# Substitutions in a minibinder against a type-4 uracil-DNA glycosylase

The site on the type-4 uracil-DNA glycosylase of Dethiosulfovibrio mixes aromatic rings with charged and polar side chains, so a binder had to cover nonpolar surface while accommodating the charges around it. No binding was measured; all structures and outcomes are model predictions.

Target sequence: MSWSKLREAVGTCRGCSLWETRNNAVFGEGPEDSPVLLVGEAPGAEEDSTGRPFVGRSGRFLSDLMAEAGLRREDLFISNIVHCRPPGNRNPKKGEIRACLQWLEDIVGLLRPQVVVTVGNVPSQTIIDTKEGISTLRGRFHHGRLGGMDLTIRPIFHPAYLLRNRSREEGSPVSSTLEDLRTLVDFVRNTS

Starting 64-residue binder: DKDDQQKIRRYKAMVALEPDKENVKEVGKTFSLEQLKKYRPKFEKIFRKNGLLEEFEKVYAEKQ

Structure prediction before any mutation:
Amino acid sequence: MSWSKLREAVGTCRGCSLWETRNNAVFGEGPEDSPVLLVGEAPGAEEDSTGRPFVGRSGRFLSDLMAEAGLRREDLFISNIVHCRPPGNRNPKKGEIRACLQWLEDIVGLLRPQVVVTVGNVPSQTIIDTKEGISTLRGRFHHGRLGGMDLTIRPIFHPAYLLRNRSREEGSPVSSTLEDLRTLVDFVRNTS
Amino acid sequence: DKDDQQKIRRYKAMVALEPDKENVKEVGKTFSLEQLKKYRPKFEKIFRKNGLLEEFEKVYAEKQ
């Protein structure tokens, strides 16, 4: 399947009930040869309105942290576990994730990333296949699988959590996230 | 195999950046026993360089 056909298929998908309330499906965006895939949970209000991933307040905060760590947003492919906004910004249901995950599998098959950054609990637990929380998962690399492809995964705190916990002291959530992002940059340089 | 070499490069980078025993355990999740046998000299070099060879030998023995 080509990128253009995949993008069209996601844009018109009716595989779960979320199509009934979305304004736009959010496929993802970025270079089709990026070594880094960043995966969030689901679109919020601004993402749903624009059709672009991670453009709300949380997404902008994460983009600022990535830039600080030496990782430009325009060099990443950015997507979500679920491509349609859940009503009222609720967390996606397990059935919705299961129905939608096929699209992320297809994206991974085309992109073939060197590393996947998982943002918060839901993408991390889904792709790693674990019940462990983000506080335990972050700070090291993990193995995961999507669509028969082995993945190297770096979990990070969700920026919404960081916005509520802004301290920059050693060991703080923000400081830890910068450390994760800097390790990610070094990893990509070592696999290029 | 080109895909195997790319996986080994990613794993080598992972171990070099974070040389701890959890990363040695990931080798068993990432590579089959057949792959570990086929590329054993490469894996030994990676783990020796990072002070983890003894841990790799334990993981390898357990996978057999």

Binder helix 1 lay across target F141 and F187, and helix 2 met target H143. Each variant was made from, and compared with, the current lead, initially the starting binder. All substitutions were in the binder.

## D3→E and R9→P

In helix 1, D3 formed a salt bridge with target R112, and R9 touched target T191. Predicted binding moved downward after the pair. No reliable pose emerged. Proline may have disrupted the helix, but its effect was not isolated.

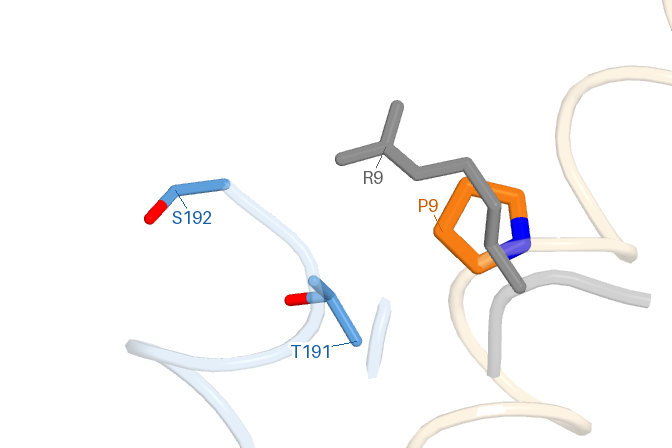
R9→P near target T191 and S192, with the old side chain gray, the new one orange and target residues blue. In every panel, a dashed line is a polar contact in that particular model; the text counts only contacts that most of the models share.

## R10→Y

R10, in helix 1, lay against target Q114, F187 and T191. The predicted effect of tyrosine was strongly negative. The binder could not be placed with confidence, perhaps because a rigid ring fitted poorly where arginine could bend.

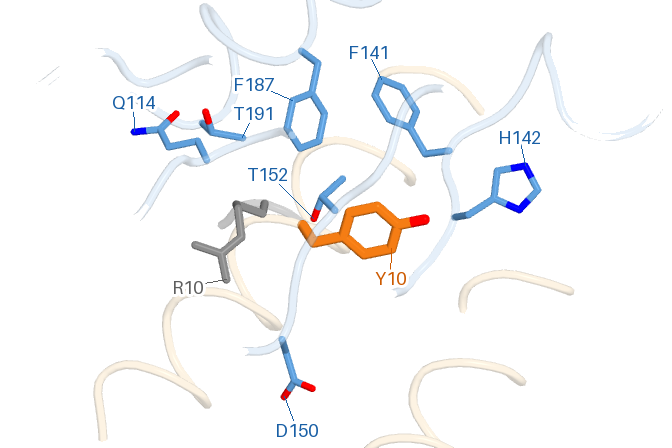
R10→Y near target Q114, F187 and T191.

## R10→H

Histidine replaced the same arginine beside target Q114, F187 and T191. With it, binding was expected to go down. The pose was again uncertain, suggesting that even a smaller ring suited this position poorly.

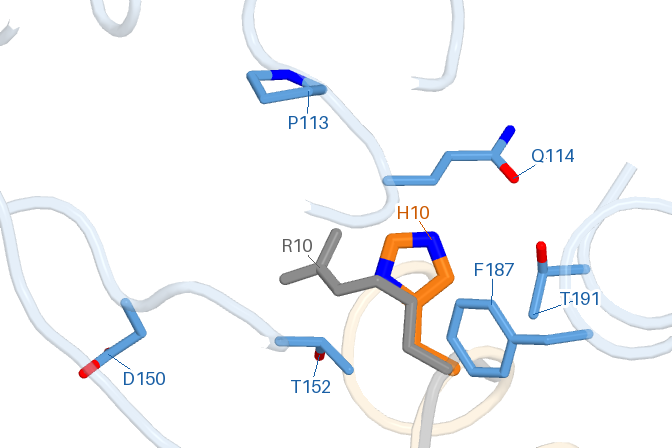
R10→H near target Q114, F187 and T191.

## M14→D

M14, in helix 1, rested on target F141. Modelled binding moved sharply downward with aspartate. No dependable pose was found; a short, charged side chain was probably a poor partner for the nonpolar ring.

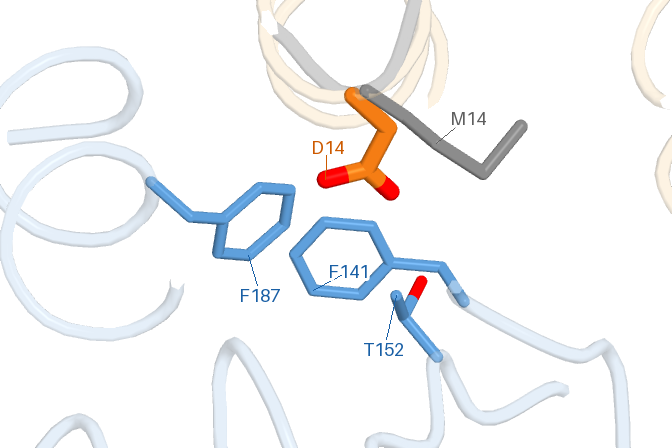
M14→D, laid onto the earlier design's pose, near target F141, T152 and F187.

## T30→V

T30, in helix 2, touched target H143. The computed effect of valine was positive, and this variant became the current lead. V30 kept the contact, although binder E26 lost its hydrogen bond to the H143 backbone. Exchanging a hydroxyl for a methyl may have suited the neighbouring ring.

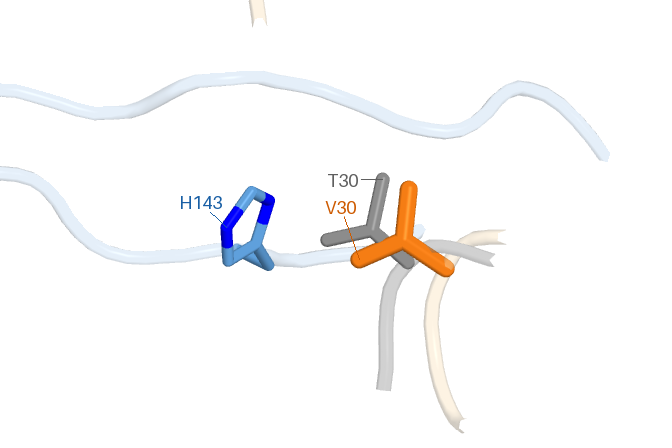
T30→V beside target H143.

## Q6→T

Q6, in helix 1, hydrogen-bonded to target Q114. With threonine, binding was predicted to fall. T6 made no consistent contact, probably being too short, and binder A13 lost touch with target N190.

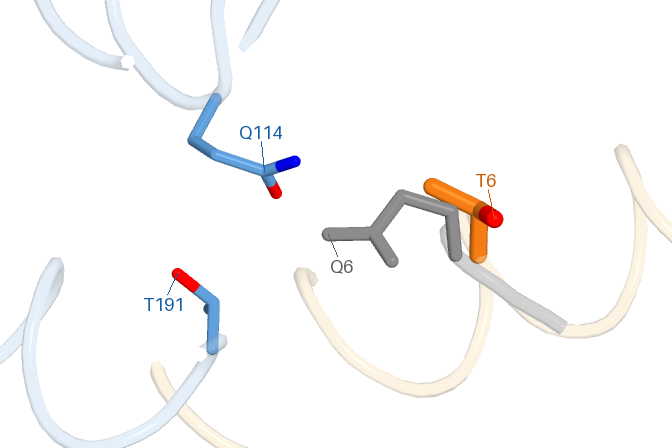
Q6→T near target Q114 and T191.

## K7→S and E18→H

K7, in helix 1, touched target D150 and formed a salt bridge with it. The loop residue E18 lay against target R140 and F141, hydrogen-bonded to the F141 backbone and paired with R154. Per the model, binding moved far downward. The pose was unresolved, and the removal of either charge could have contributed.

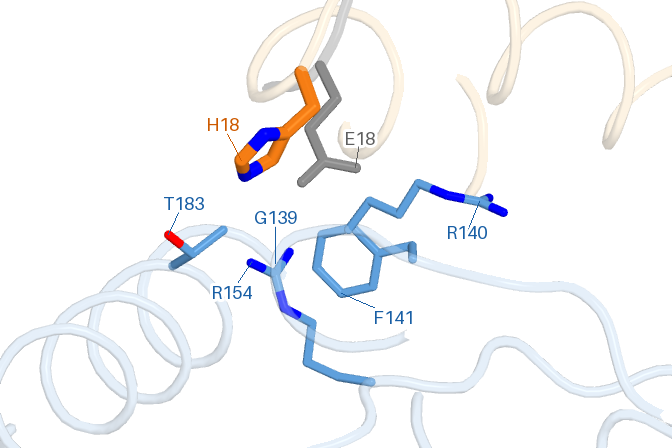
E18→H near target R140, F141 and R154.

## D3→S and R10→E

D3 paired with target R112, while R10 contacted target Q114 and F187. The predicted effect of the pair was strongly negative, and no credible pose remained. Losing the salt bridge or placing an acid beside F187 could each have been costly.

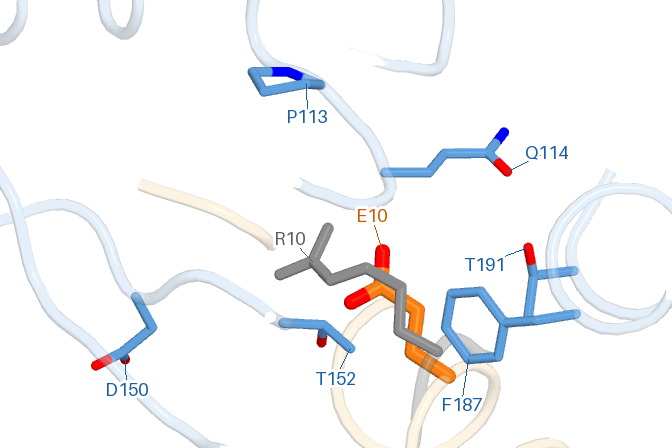
R10→E near target Q114 and F187.

## R10→I and E26→H

R10 lay against target Q114 and F187, and E26, in helix 2, only grazed target H143. With both substitutions, binding was expected to go up, and the variant became the current lead.

I10 kept both contacts, and H26 settled against target H142 and H143. Binder K29 gained contact with H143 and V30 with target D150, while K7 lost its contact and salt bridge with D150. A compact hydrocarbon beside F187 and a ring beside the histidines were both plausible gains, but this variant did not separate them.

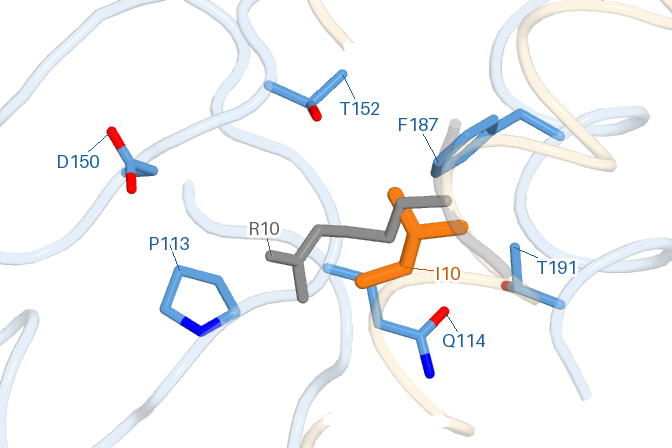
R10→I near target Q114, T152 and F187.

## K29→W

K29, in helix 2, rested against target H143. Modelled binding moved downward with tryptophan. W29 still touched H143, so the contacts did not explain the decline.

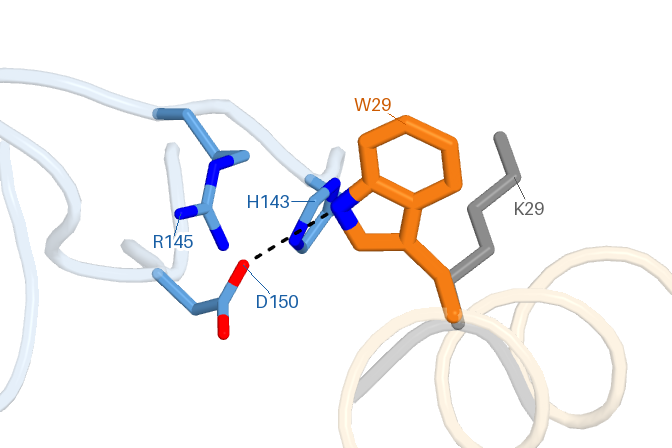
K29→W near target H143, R145 and D150.

## R9→L and E18→W

R9 only brushed target T191, whereas E18 contacted target R140 and F141, bonded to the F141 backbone and paired with R154. The computed effect was strongly negative. The model gave no trustworthy pose. Losing the glutamate's interactions seemed the likelier cause, though it was not tested alone.

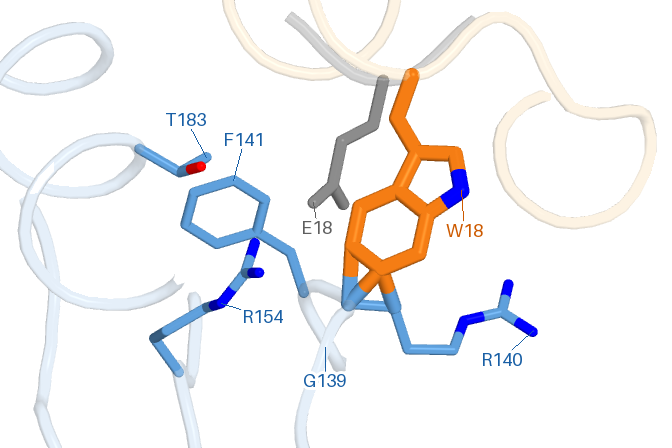
E18→W near target R140, F141 and R154.

## K29→D

Aspartate replaced the lysine lying against target H143. With it, binding was predicted to drop steeply. D29 only grazed target D150; binder H26 lost target H142, and V30 lost D150. Both replacements of K29 removed a positive charge near D150, which may have mattered, and aspartate could have added repulsion.

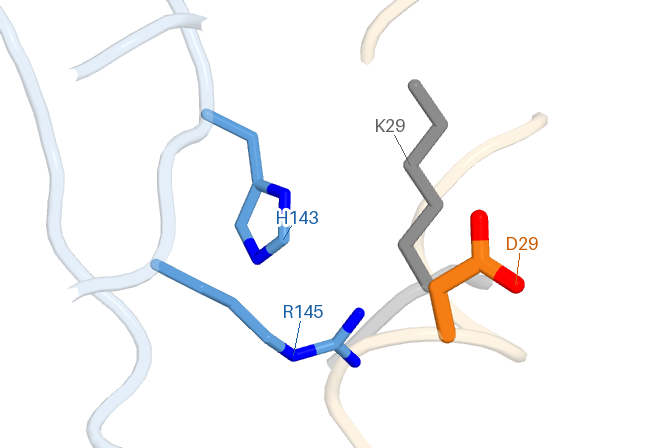
K29→D near target H143 and R145.

## N23→Y

N23, in helix 2, made only marginal contact with target F141. Per the model, binding moved far upward with tyrosine, and this variant became the current lead.

Y23 lay against F141 and hydrogen-bonded to its backbone. Binder I10 gained target T152, while E18 lost its bond to the F141 backbone and K29 left H143. Tyrosine probably succeeded by offering both an aromatic surface and a hydrogen-bonding group.

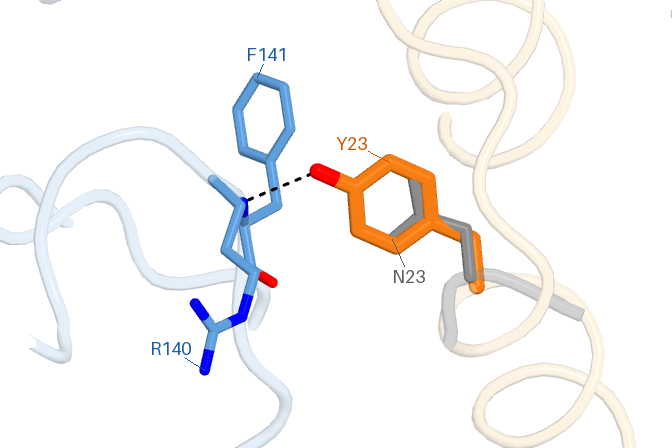
N23→Y near target R140 and F141.

## H26→E

H26, which contacted target H142 and H143, was returned to glutamate. The predicted effect was negative. E26 touched H143 and bonded to its backbone but missed H142.

Binder K7 regained its salt bridge with target D150, and L17 and E18 reached target T183, but I10 lost Q114 and T152, and A13 lost N190. Histidine thus appeared to contribute in its own right, perhaps by spanning both target histidines and helping to seat helix 1.

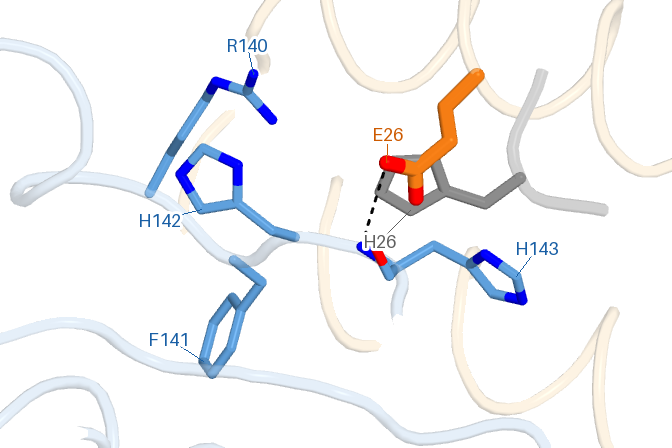
H26→E near target H142 and H143.

## D3→E and Y11→T

In helix 1, D3 paired with target R112, and Y11 skimmed target H143. With both replaced, binding was expected to fall sharply. Neither new residue held a stable contact, and binder H26 lost target H142, although K7 paired with D150 again. The broken R112 salt bridge or the loss of tyrosine's bulk could have been responsible.

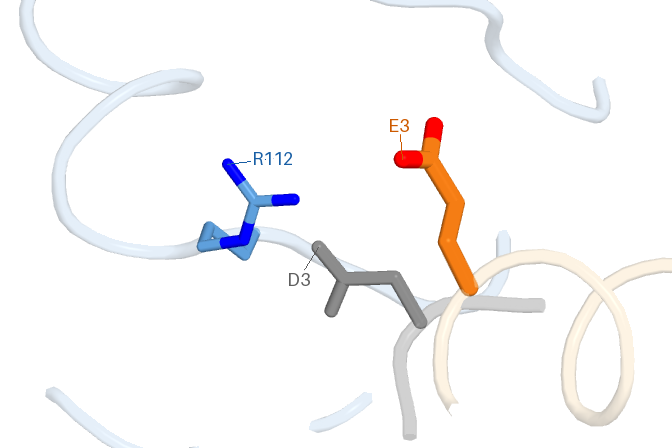
D3→E near target R112.

## M14→G and Y23→F

M14 contacted target F141, T152 and F187, while Y23 lay against F141 and bonded to its backbone. Modelled binding moved steeply downward, with no well-defined pose. Glycine removed a central side chain and may have loosened the helix, and phenylalanine lacked the hydroxyl; their effects could not be separated.

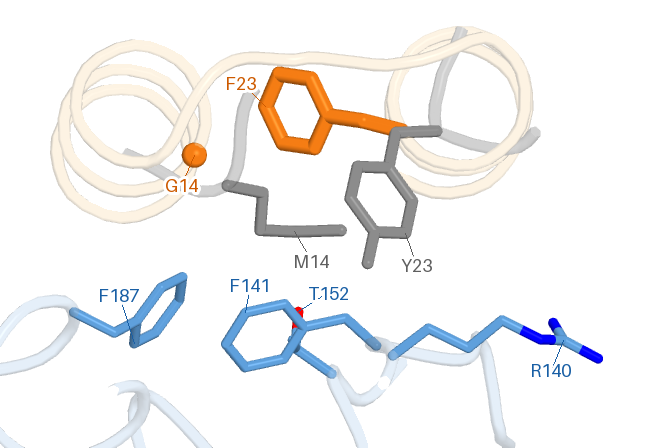
M14→G and Y23→F near target F141, T152 and F187.

## I10→N and E18→Y

I10 touched target Q114, T152 and F187, and E18 touched target F141 and paired with R154. The computed effect was strongly negative. N10 retained only F187, and Y18 made no lasting contact. Binder A13 lost target N190 and L17 lost D186, although Q6 bonded to the T191 backbone. Reduced nonpolar contact and the missing salt bridge were both plausible causes.

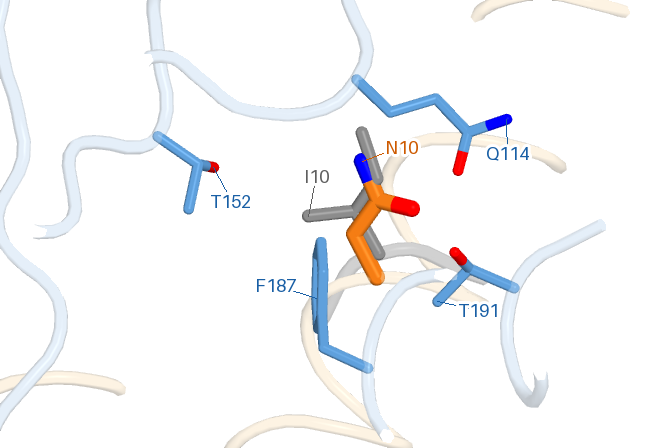
I10→N near target Q114, T152 and F187.

## The final design

The best design carried R10→I, N23→Y, E26→H and T30→V. It was predicted to bind far better than the starting binder, with a confidently modelled interface.

Final sequence: DKDDQQKIRIYKAMVALEPDKEYVKHVGKVFSLEQLKKYRPKFEKIFRKNGLLEEFEKVYAEKQ

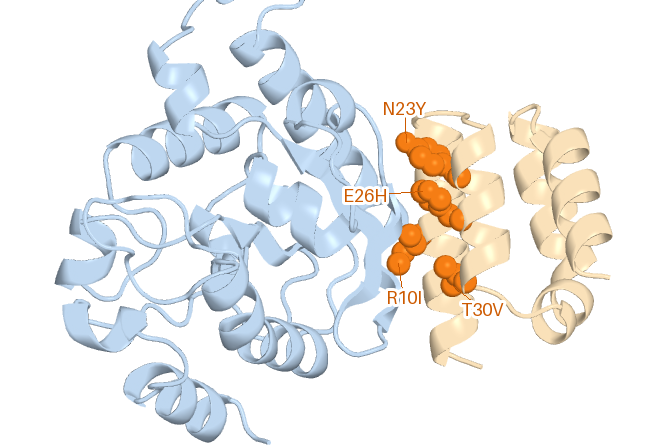
The final complex, with the target pale blue, the binder pale orange and side chains that differ from the start as orange spheres.

## What the target favored

The predictions favored nonpolar coverage of target F141, T152 and F187 by binder I10, A13, M14 and L17. Tyrosine at position 23, offering F141 both a ring and a backbone hydrogen bond, gave the largest predicted gain. Histidine was preferred to glutamate at position 26, beside target H142 and H143, and valine to threonine at position 30.

Binder D3 and E18 supplied salt bridges to target R112 and R154. Every variant altering either fared worse, although each also carried another substitution. The salt bridge from K7 to target D150 appeared dispensable.

The predictions argued against tyrosine or histidine at position 10, aspartate at 14, threonine at 6, and tryptophan or aspartate in place of K29.